# Editing a minibinder against 7,8-dihydroneopterin aldolase

The target is 7,8-dihydroneopterin aldolase from Alphaproteobacteria.

Target sequence: MTVSNLAPLPRYADAARATRHVFIRDLMLDSYIGIYDHEKQSPQKIRVNIDLSVIEGPTGLQDNIDNVVCYEKIAKDIEAIVAAGHVHLVETLAENIASMSLQDDRISCVRVRVEKLEAIKNTTSVGIEIERSRAQ

Starting binder sequence: DFEIIEIRVKRKISKIDGEDYILIFIYFKDKDGKLYVLVFIFYKENGKWKFEKAFPYEILAINQ

This is the structural model for those sequences.
Amino acid sequence: MTVSNLAPLPRYADAARATRHVFIRDLMLDSYIGIYDHEKQSPQKIRVNIDLSVIEGPTGLQDNIDNVVCYEKIAKDIEAIVAAGHVHLVETLAENIASMSLQDDRISCVRVRVEKLEAIKNTTSVGIEIERSRAQ
Amino acid sequence: DFEIIEIRVKRKISKIDGEDYILIFIYFKDKDGKLYVLVFIFYKENGKWKFEKAFPYEILAINQ
Repeated sequence: MTVSNLAPLPRYADAARATRHVFIRDLMLDSYIGIYDHEKQSPQKIRVNIDLSVIEGPTGLQDNIDNVVCYEKIAKDIEAIVAAGHVHLVETLAENIASMSLQDDRISCVRVRVEKLEAIKNTTSVGIEIERSRAQ
Repeated sequence: DFEIIEIRVKRKISKIDGEDYILIFIYFKDKDGKLYVLVFIFYKENGKWKFEKAFPYEILAINQ
């Protein structure tokens, strides 16, 4: 890799825009996740944490609740993604949740943590945390 | 052009609102080989199933 191919990092001078931090803490779900046969046969307890940076546009809060990011809707969408049961790794699940979140153009950045609560004896949890941003 | 790979149907009582839902997952591949899921969500109201929402997301393929 050569340094000569690196474009200057953009400077985000966007004082006209504000961001709101929307989050869900400790969403507890049951998931069929893992690579081992026993993990495919019974659900495991997982814990999901998500943090969203939401761009408040000129019309985003003009007295219309339909224009706000609703954490209940996000939680239910996460529940649906987990219910799909098609992933073997918590890393993949976290990526799928981030991909879903970024479908909303108002969301500029998402951080997702997915924890397995029953994977390793004498631990509270093990898992992964990712952060994904919309490219500017 | 899309190729449907798999359709899964699940009925689930949401831990979020306690309500009864049907979830339909349509797994498909686009012409470039990218994998997606389209999720349809139906809820039960007055004994009848009603459409709530649908949304897609890209599945990041990990080598099997």

All structures and binding outcomes described here are computed, not measured at the bench.

## 1. K10->W + D17->K + L23->Y + Y57->S

In the starting binder, K10 (strand 1) hydrogen-bonds to the backbone of target A83, and loop residue D17 forms a salt bridge with target K76. L23 (strand 2) rests on target A80, and Y57 (strand 4) covers target I81, N96 and M100.

The mutant ties with the start in silico, so the start remains the parent. The binder docks differently, with W10 taking over the patch vacated by Y57. The tryptophan may compensate for the lost tyrosine, which suggests that this patch suits a large ring.

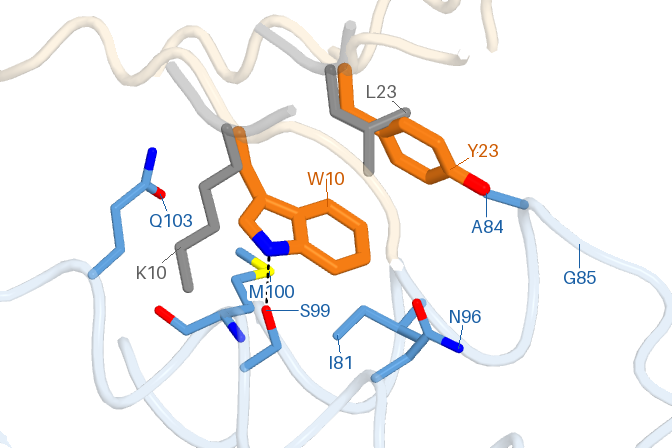
K10->W and L23->Y near target I81, A84, N96 and M100, with the old binder laid onto the new pose (old side chains gray, new ones orange, target residues blue). Only one of the repeated predictions is pictured each time, with dashes for its possible hydrogen bonds; a bond that most other predictions lack is treated as absent in the text.

## 2. R8->W + L23->I

Binder R8, on strand 1, hydrogen-bonds to the backbone of target A84 and G85 and leans on H86. Binder L23 touches target A80.

The calculation disfavors the pair and finds no reliable binding mode. Tryptophan probably cannot reproduce arginine's bonds to backbone carbonyls, although the isoleucine may share the blame.

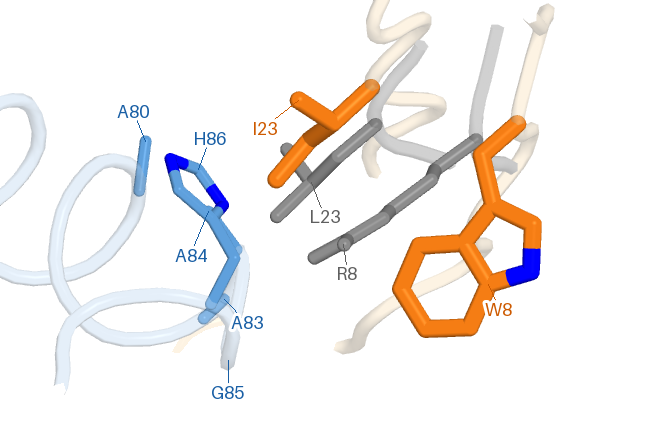
R8->W and L23->I beside target A80, A84, G85 and H86.

## 3. K15->I

Binder loop residue K15 forms a salt bridge with target D30, while its backbone hydrogen-bonds to target E79.

This mutant is a better predicted binder and becomes the parent. I15 keeps the backbone bond and settles against target L29. Covering that leucine is probably worth more than an ion pair that must compete with water.

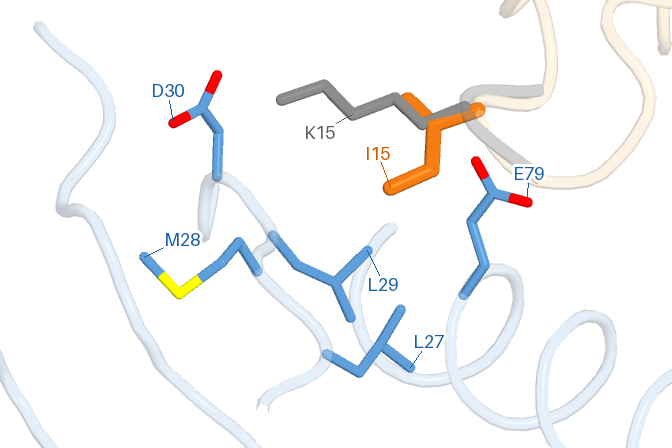
K15->I with target L29, D30 and E79.

## 4. K10->R + I62->D

In the new parent, K10 only grazes target A83 and A84, and loop residue I62 just reaches target H86.

The result is a predicted loss. R10 bonds to the backbone of target A83 and A84, and D62 to target H88 and T92, but binder F25 loses touch with target A83. The new hydrogen bonds may not repay the cost of stripping water from a carboxylate.

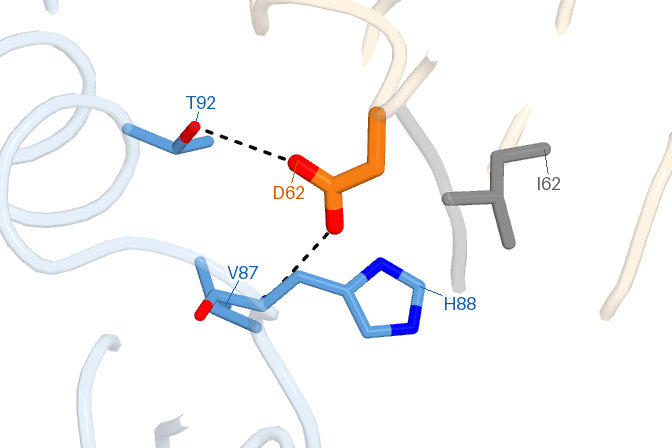
I62->D near target H88 and T92, with the old binder laid onto the new pose.

## 5. I62->D

Here binder I62, with its faint contact to target H86, changes alone.

The mutant underperforms badly in silico, and the parent stays. D62 merely brushes target L89, so the contacts do not explain the size of the loss. Comparison with mutant 4 suggests that K10->R softens the damage there.

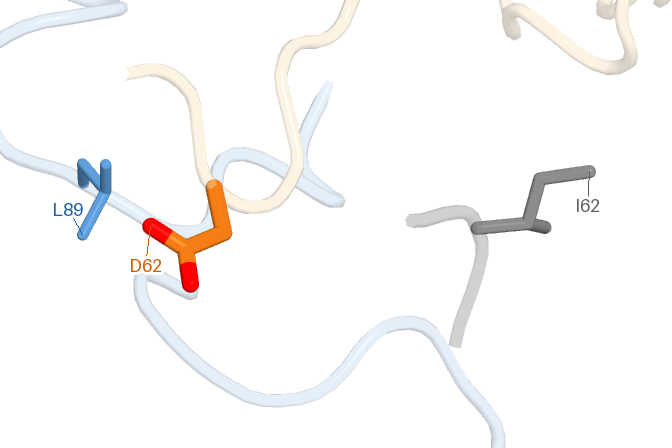
I62->D near target L89, with the old binder laid onto the new pose.

## 6. K53->H + L60->A

Binder K53, on strand 4, forms a salt bridge with target D77. Loop residue L60 has no lasting contact in this parent.

The calculation favors the mutant, and both edits carry forward. H53 hydrogen-bonds to target D77 and lies against it and K73. Binder A60 touches target E95 and bonds through its backbone to target N96. Histidine may retain the acidic partner while bringing less positive charge near target K73, and alanine may let the loop sit closer. Neither effect is isolated.

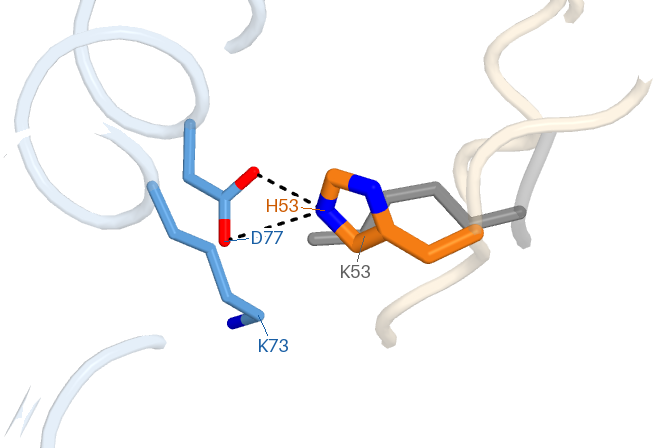
K53->H with target K73 and D77.

## 7. K10->R + Y21->K + I59->V + I62->D

Binder K10 bonds to the backbone of target A83, and Y21 (strand 2) to target K76. The binder's loop residues I59 and I62 rest on target N96 and T92, respectively.

Together the edits give a predicted gain, and all enter the parent. R10 bonds to the backbone of both target A83 and A84, and binder F55 gains contact with target A80. The rest looks unhelpful: K21 approaches the like charge of target K76, V59 scarcely reaches target N96, and D62 has no steady partner. Arginine is a plausible contributor, but the credit belongs to the set. Why D62 is tolerated here is unclear.

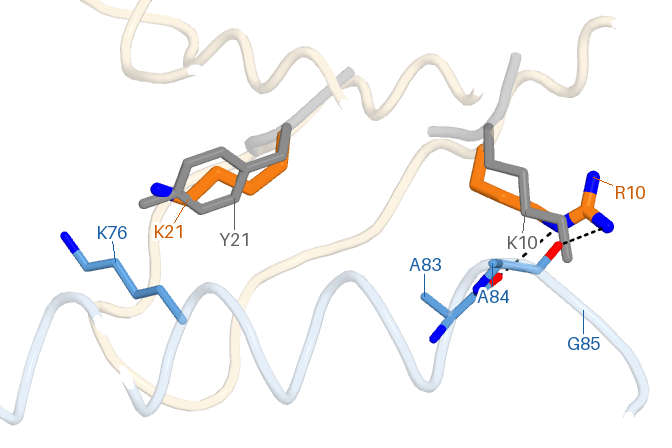
K10->R and Y21->K with target K76, A83 and A84.

## 8. I15->K + I16->Y + F55->N + Y57->K

The binder's loop residue I15 touches target L29, and its neighbor I16 touches target A75 and K76. On strand 4, F55 covers target D77, A80, I81 and M100, while Y57 covers target I81, N96, S99 and M100.

The predicted loss is large, and no credible complex emerges. Replacing both rings with polar side chains probably removes the nonpolar center of the interface, though the loop edits may add to the harm.

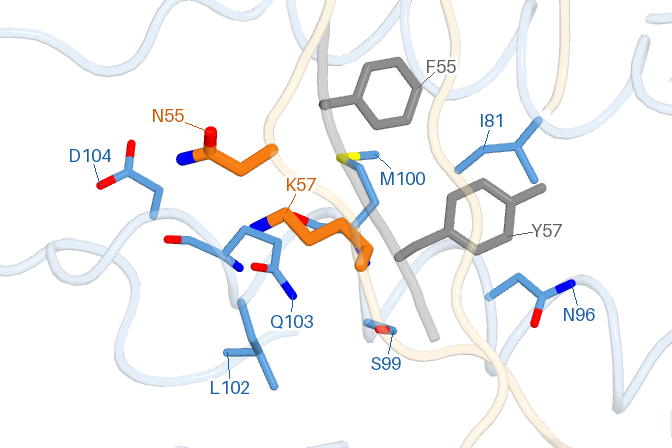
Y57->K and F55->N near target I81, N96, S99 and M100, with the mutant laid onto the parent's pose.

## 9. I15->L + L23->M + F25->S + I41->F

Binder I15 meets target L29. On strand 2, L23 sits on target A80 and F25 spans target A80 and A84. I41, on strand 3, skims target D77 and A80.

This is a far poorer predicted binder, with no dependable placement on the target. F25->S is the likeliest cause, since serine cannot cover the alanines as a ring does, but any of the edits could contribute.

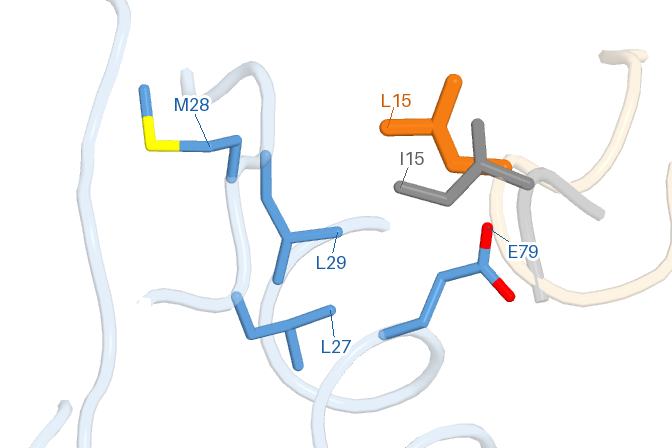
I15->L with target L27, M28, L29 and E79.

## 10. Y57->F

Binder Y57 lies across target I81, N96, S99 and M100, and the edit removes only its hydroxyl.

The mutant underperforms in silico. F57 touches the same residues, so the contacts offer no explanation. The hydroxyl may suit the polar rim formed by target N96 and S99.

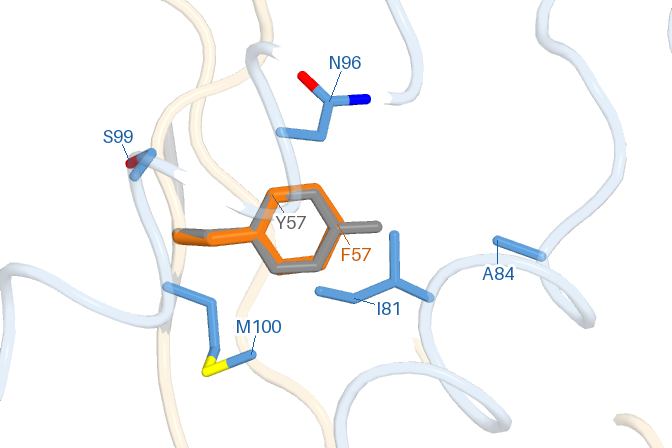
Y57->F against target I81, N96, S99 and M100.

## 11. R8->S + F25->V

Binder R8 bonds to the backbone of target A84, and binder F25 covers target A80 and A84.

The pair is disfavored by the calculation. S8 loses the bond and only grazes target H86, while V25 reaches target A84 but not A80. Both replacements appear too short, though their shares of the loss are unknown.

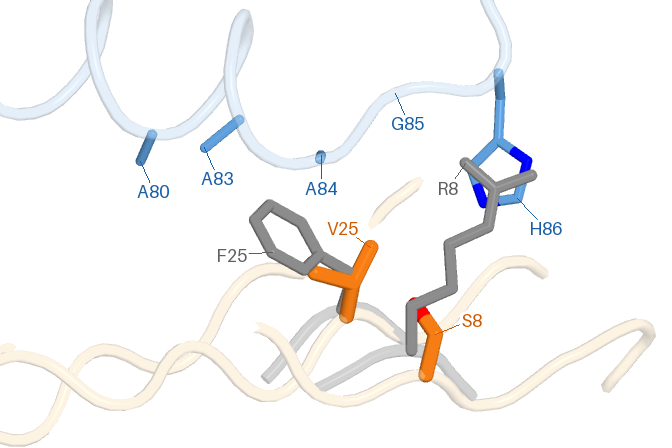
F25->V and R8->S with target A80, A84 and H86.

## 12. E52->W + Y57->L

On binder strand 4, E52 forms a salt bridge with target K76, and Y57 occupies the patch around target I81 and M100.

A large predicted loss follows. W52 lies against target K73 and K76 without offsetting their charge, and L57 misses target S99. Despite some new contacts elsewhere, binder F25 and F55 leave target A80, and binder K12 loses its salt bridge to target E79. The edits together seem to unsettle the wider interface.

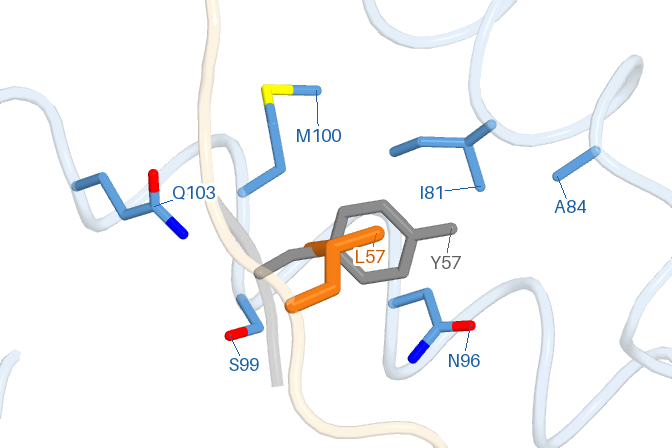
Y57->L with target I81, N96, S99 and M100.

## 13. L23->F

Binder L23 reaches from strand 2 to target A80.

Predicted binding is essentially unchanged, and the parent keeps leucine. F23 touches target A83 as well as A80, and binder I16 gains contact with target E79. The site apparently has room for a ring without rewarding it.

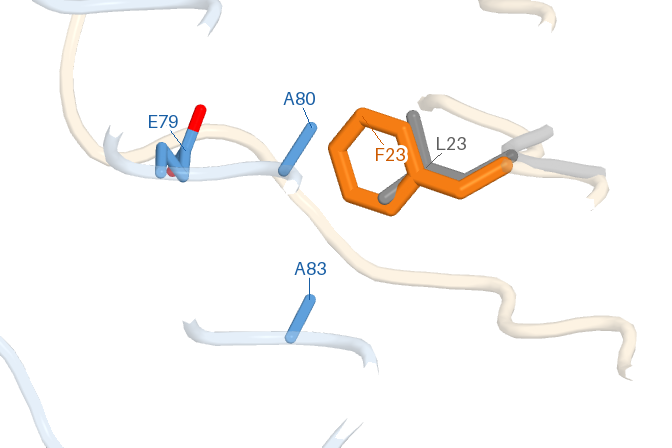
L23->F beside target E79, A80 and A83.

## 14. R8->Q + R10->K + D17->R + A61->V

Binder R8 and R10 bond to the target backbone at A84, and R10 also at A83. In the binder's loops, D17 pairs with target K76 close to the like charge of target E72, and A61 brushes target T92.

The mutant is a poorer predicted binder. Q8 loses its bond, whereas K10 keeps both partners. R17 pairs with target E72 but now sits near target K76. Reversing the charge seems to trade one repulsion for another, leaving the loss of R8 as a plausible but unproven cause.

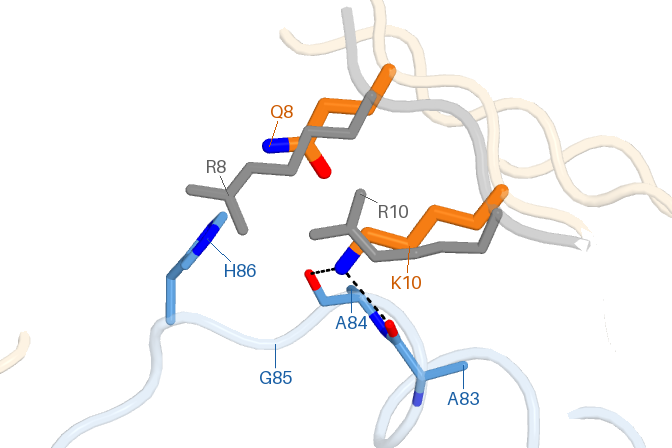
R10->K and R8->Q with target A83, A84, G85 and H86.

## 15. I15->Y + K21->Q + F25->I + Y57->L

Binder I15 touches target L29, and K21 lies near target K76. The binder's F25 covers target A80 and A84, and its Y57 covers target I81, N96, S99 and M100.

The calculation strongly disfavors this mutant, and the binder shifts. Y15 leaves target L29, I25 leaves target A80, and L57 now meets target I81 and H86. Binder R8 and E58 also lose hydrogen bonds. Any relief from removing the charge of K21 is probably outweighed by the poorer fit.

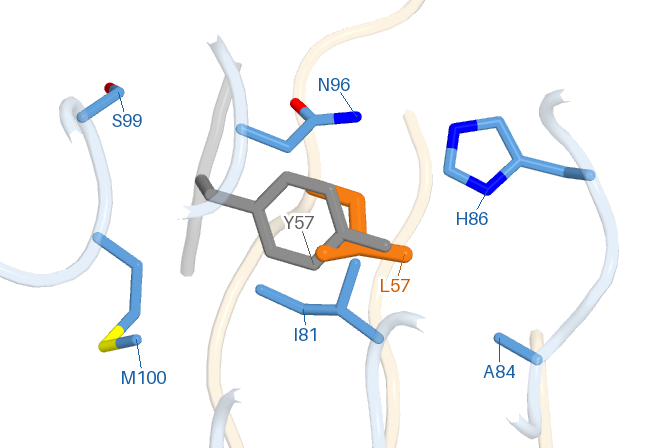
Y57->L with target I81, H86, N96 and M100.

## 16. S14->K + D17->Y

Binder S14, on strand 1, hydrogen-bonds to target E79, and binder D17 forms its salt bridge with target K76.

In silico, the mutant underperforms by a wide margin. K14 hardly reaches target E79, Y17 lies on target E72 and K76 with no charge to pair, and binder K12 loses its salt bridge to target E79. Added contacts from binder I16 and Y27 apparently cannot replace this polar network.

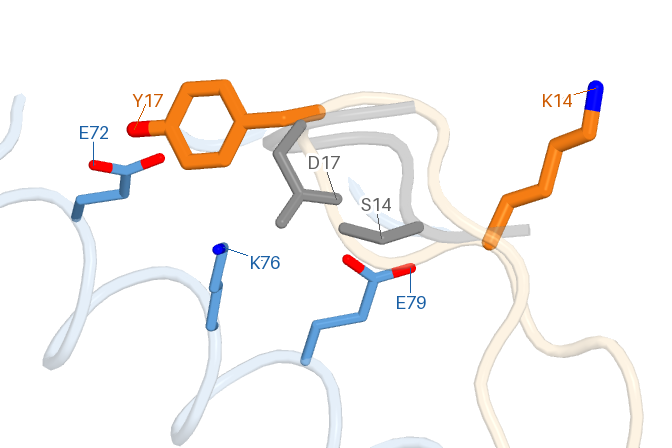
D17->Y and S14->K with target E72, K76 and E79.

## The final design and what the target wants

The best design is mutant 7, a far better predicted binder than the start. It carries K10->R + K15->I + Y21->K + K53->H + I59->V + L60->A + I62->D.

Final sequence: DFEIIEIRVRRKISIIDGEDKILIFIYFKDKDGKLYVLVFIFYKENGKWKFEHAFPYEVAADNQ

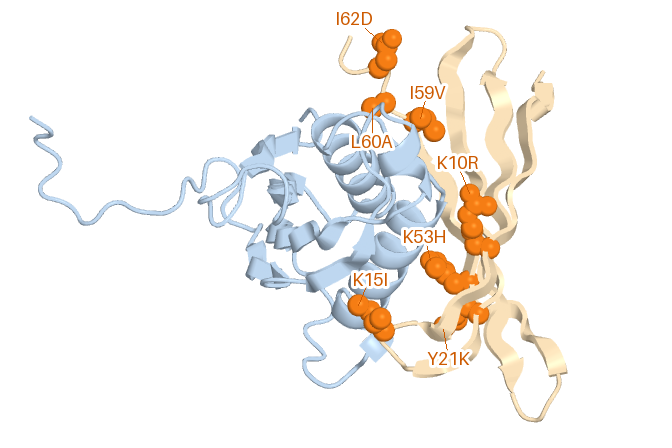
The final complex, with the target pale blue, the binder pale orange and the side chains that differ from the start as orange spheres.

The predictions favor a sheet that lays aromatic side chains on the target's helices: binder F55 and Y57 over target I81 and M100, and binder F25 over target A80 and A84. Tyrosine is preferred to phenylalanine at position 57, while position 23 accepts leucine or phenylalanine. At position 15, isoleucine against target L29 is favored over a salt-bridging lysine.

Around this center, the predictions favor matched polar partners. Binder R8 and R10 bond to the target backbone at the end of a helix. Binder K12 and S14 engage target E79, and the binder's acidic D17 and E52 pair with target K76. Histidine at 53, beside target D77, and a small residue at 60 are supported as a pair.

The calculations disfavor mutants that replace the central rings with smaller or polar side chains, remove R8, or disrupt the network around target K76 and E79, although this evidence comes from combined edits. Aspartate at 62 deserves caution: it survives in the final design, yet gives a large predicted loss when introduced alone.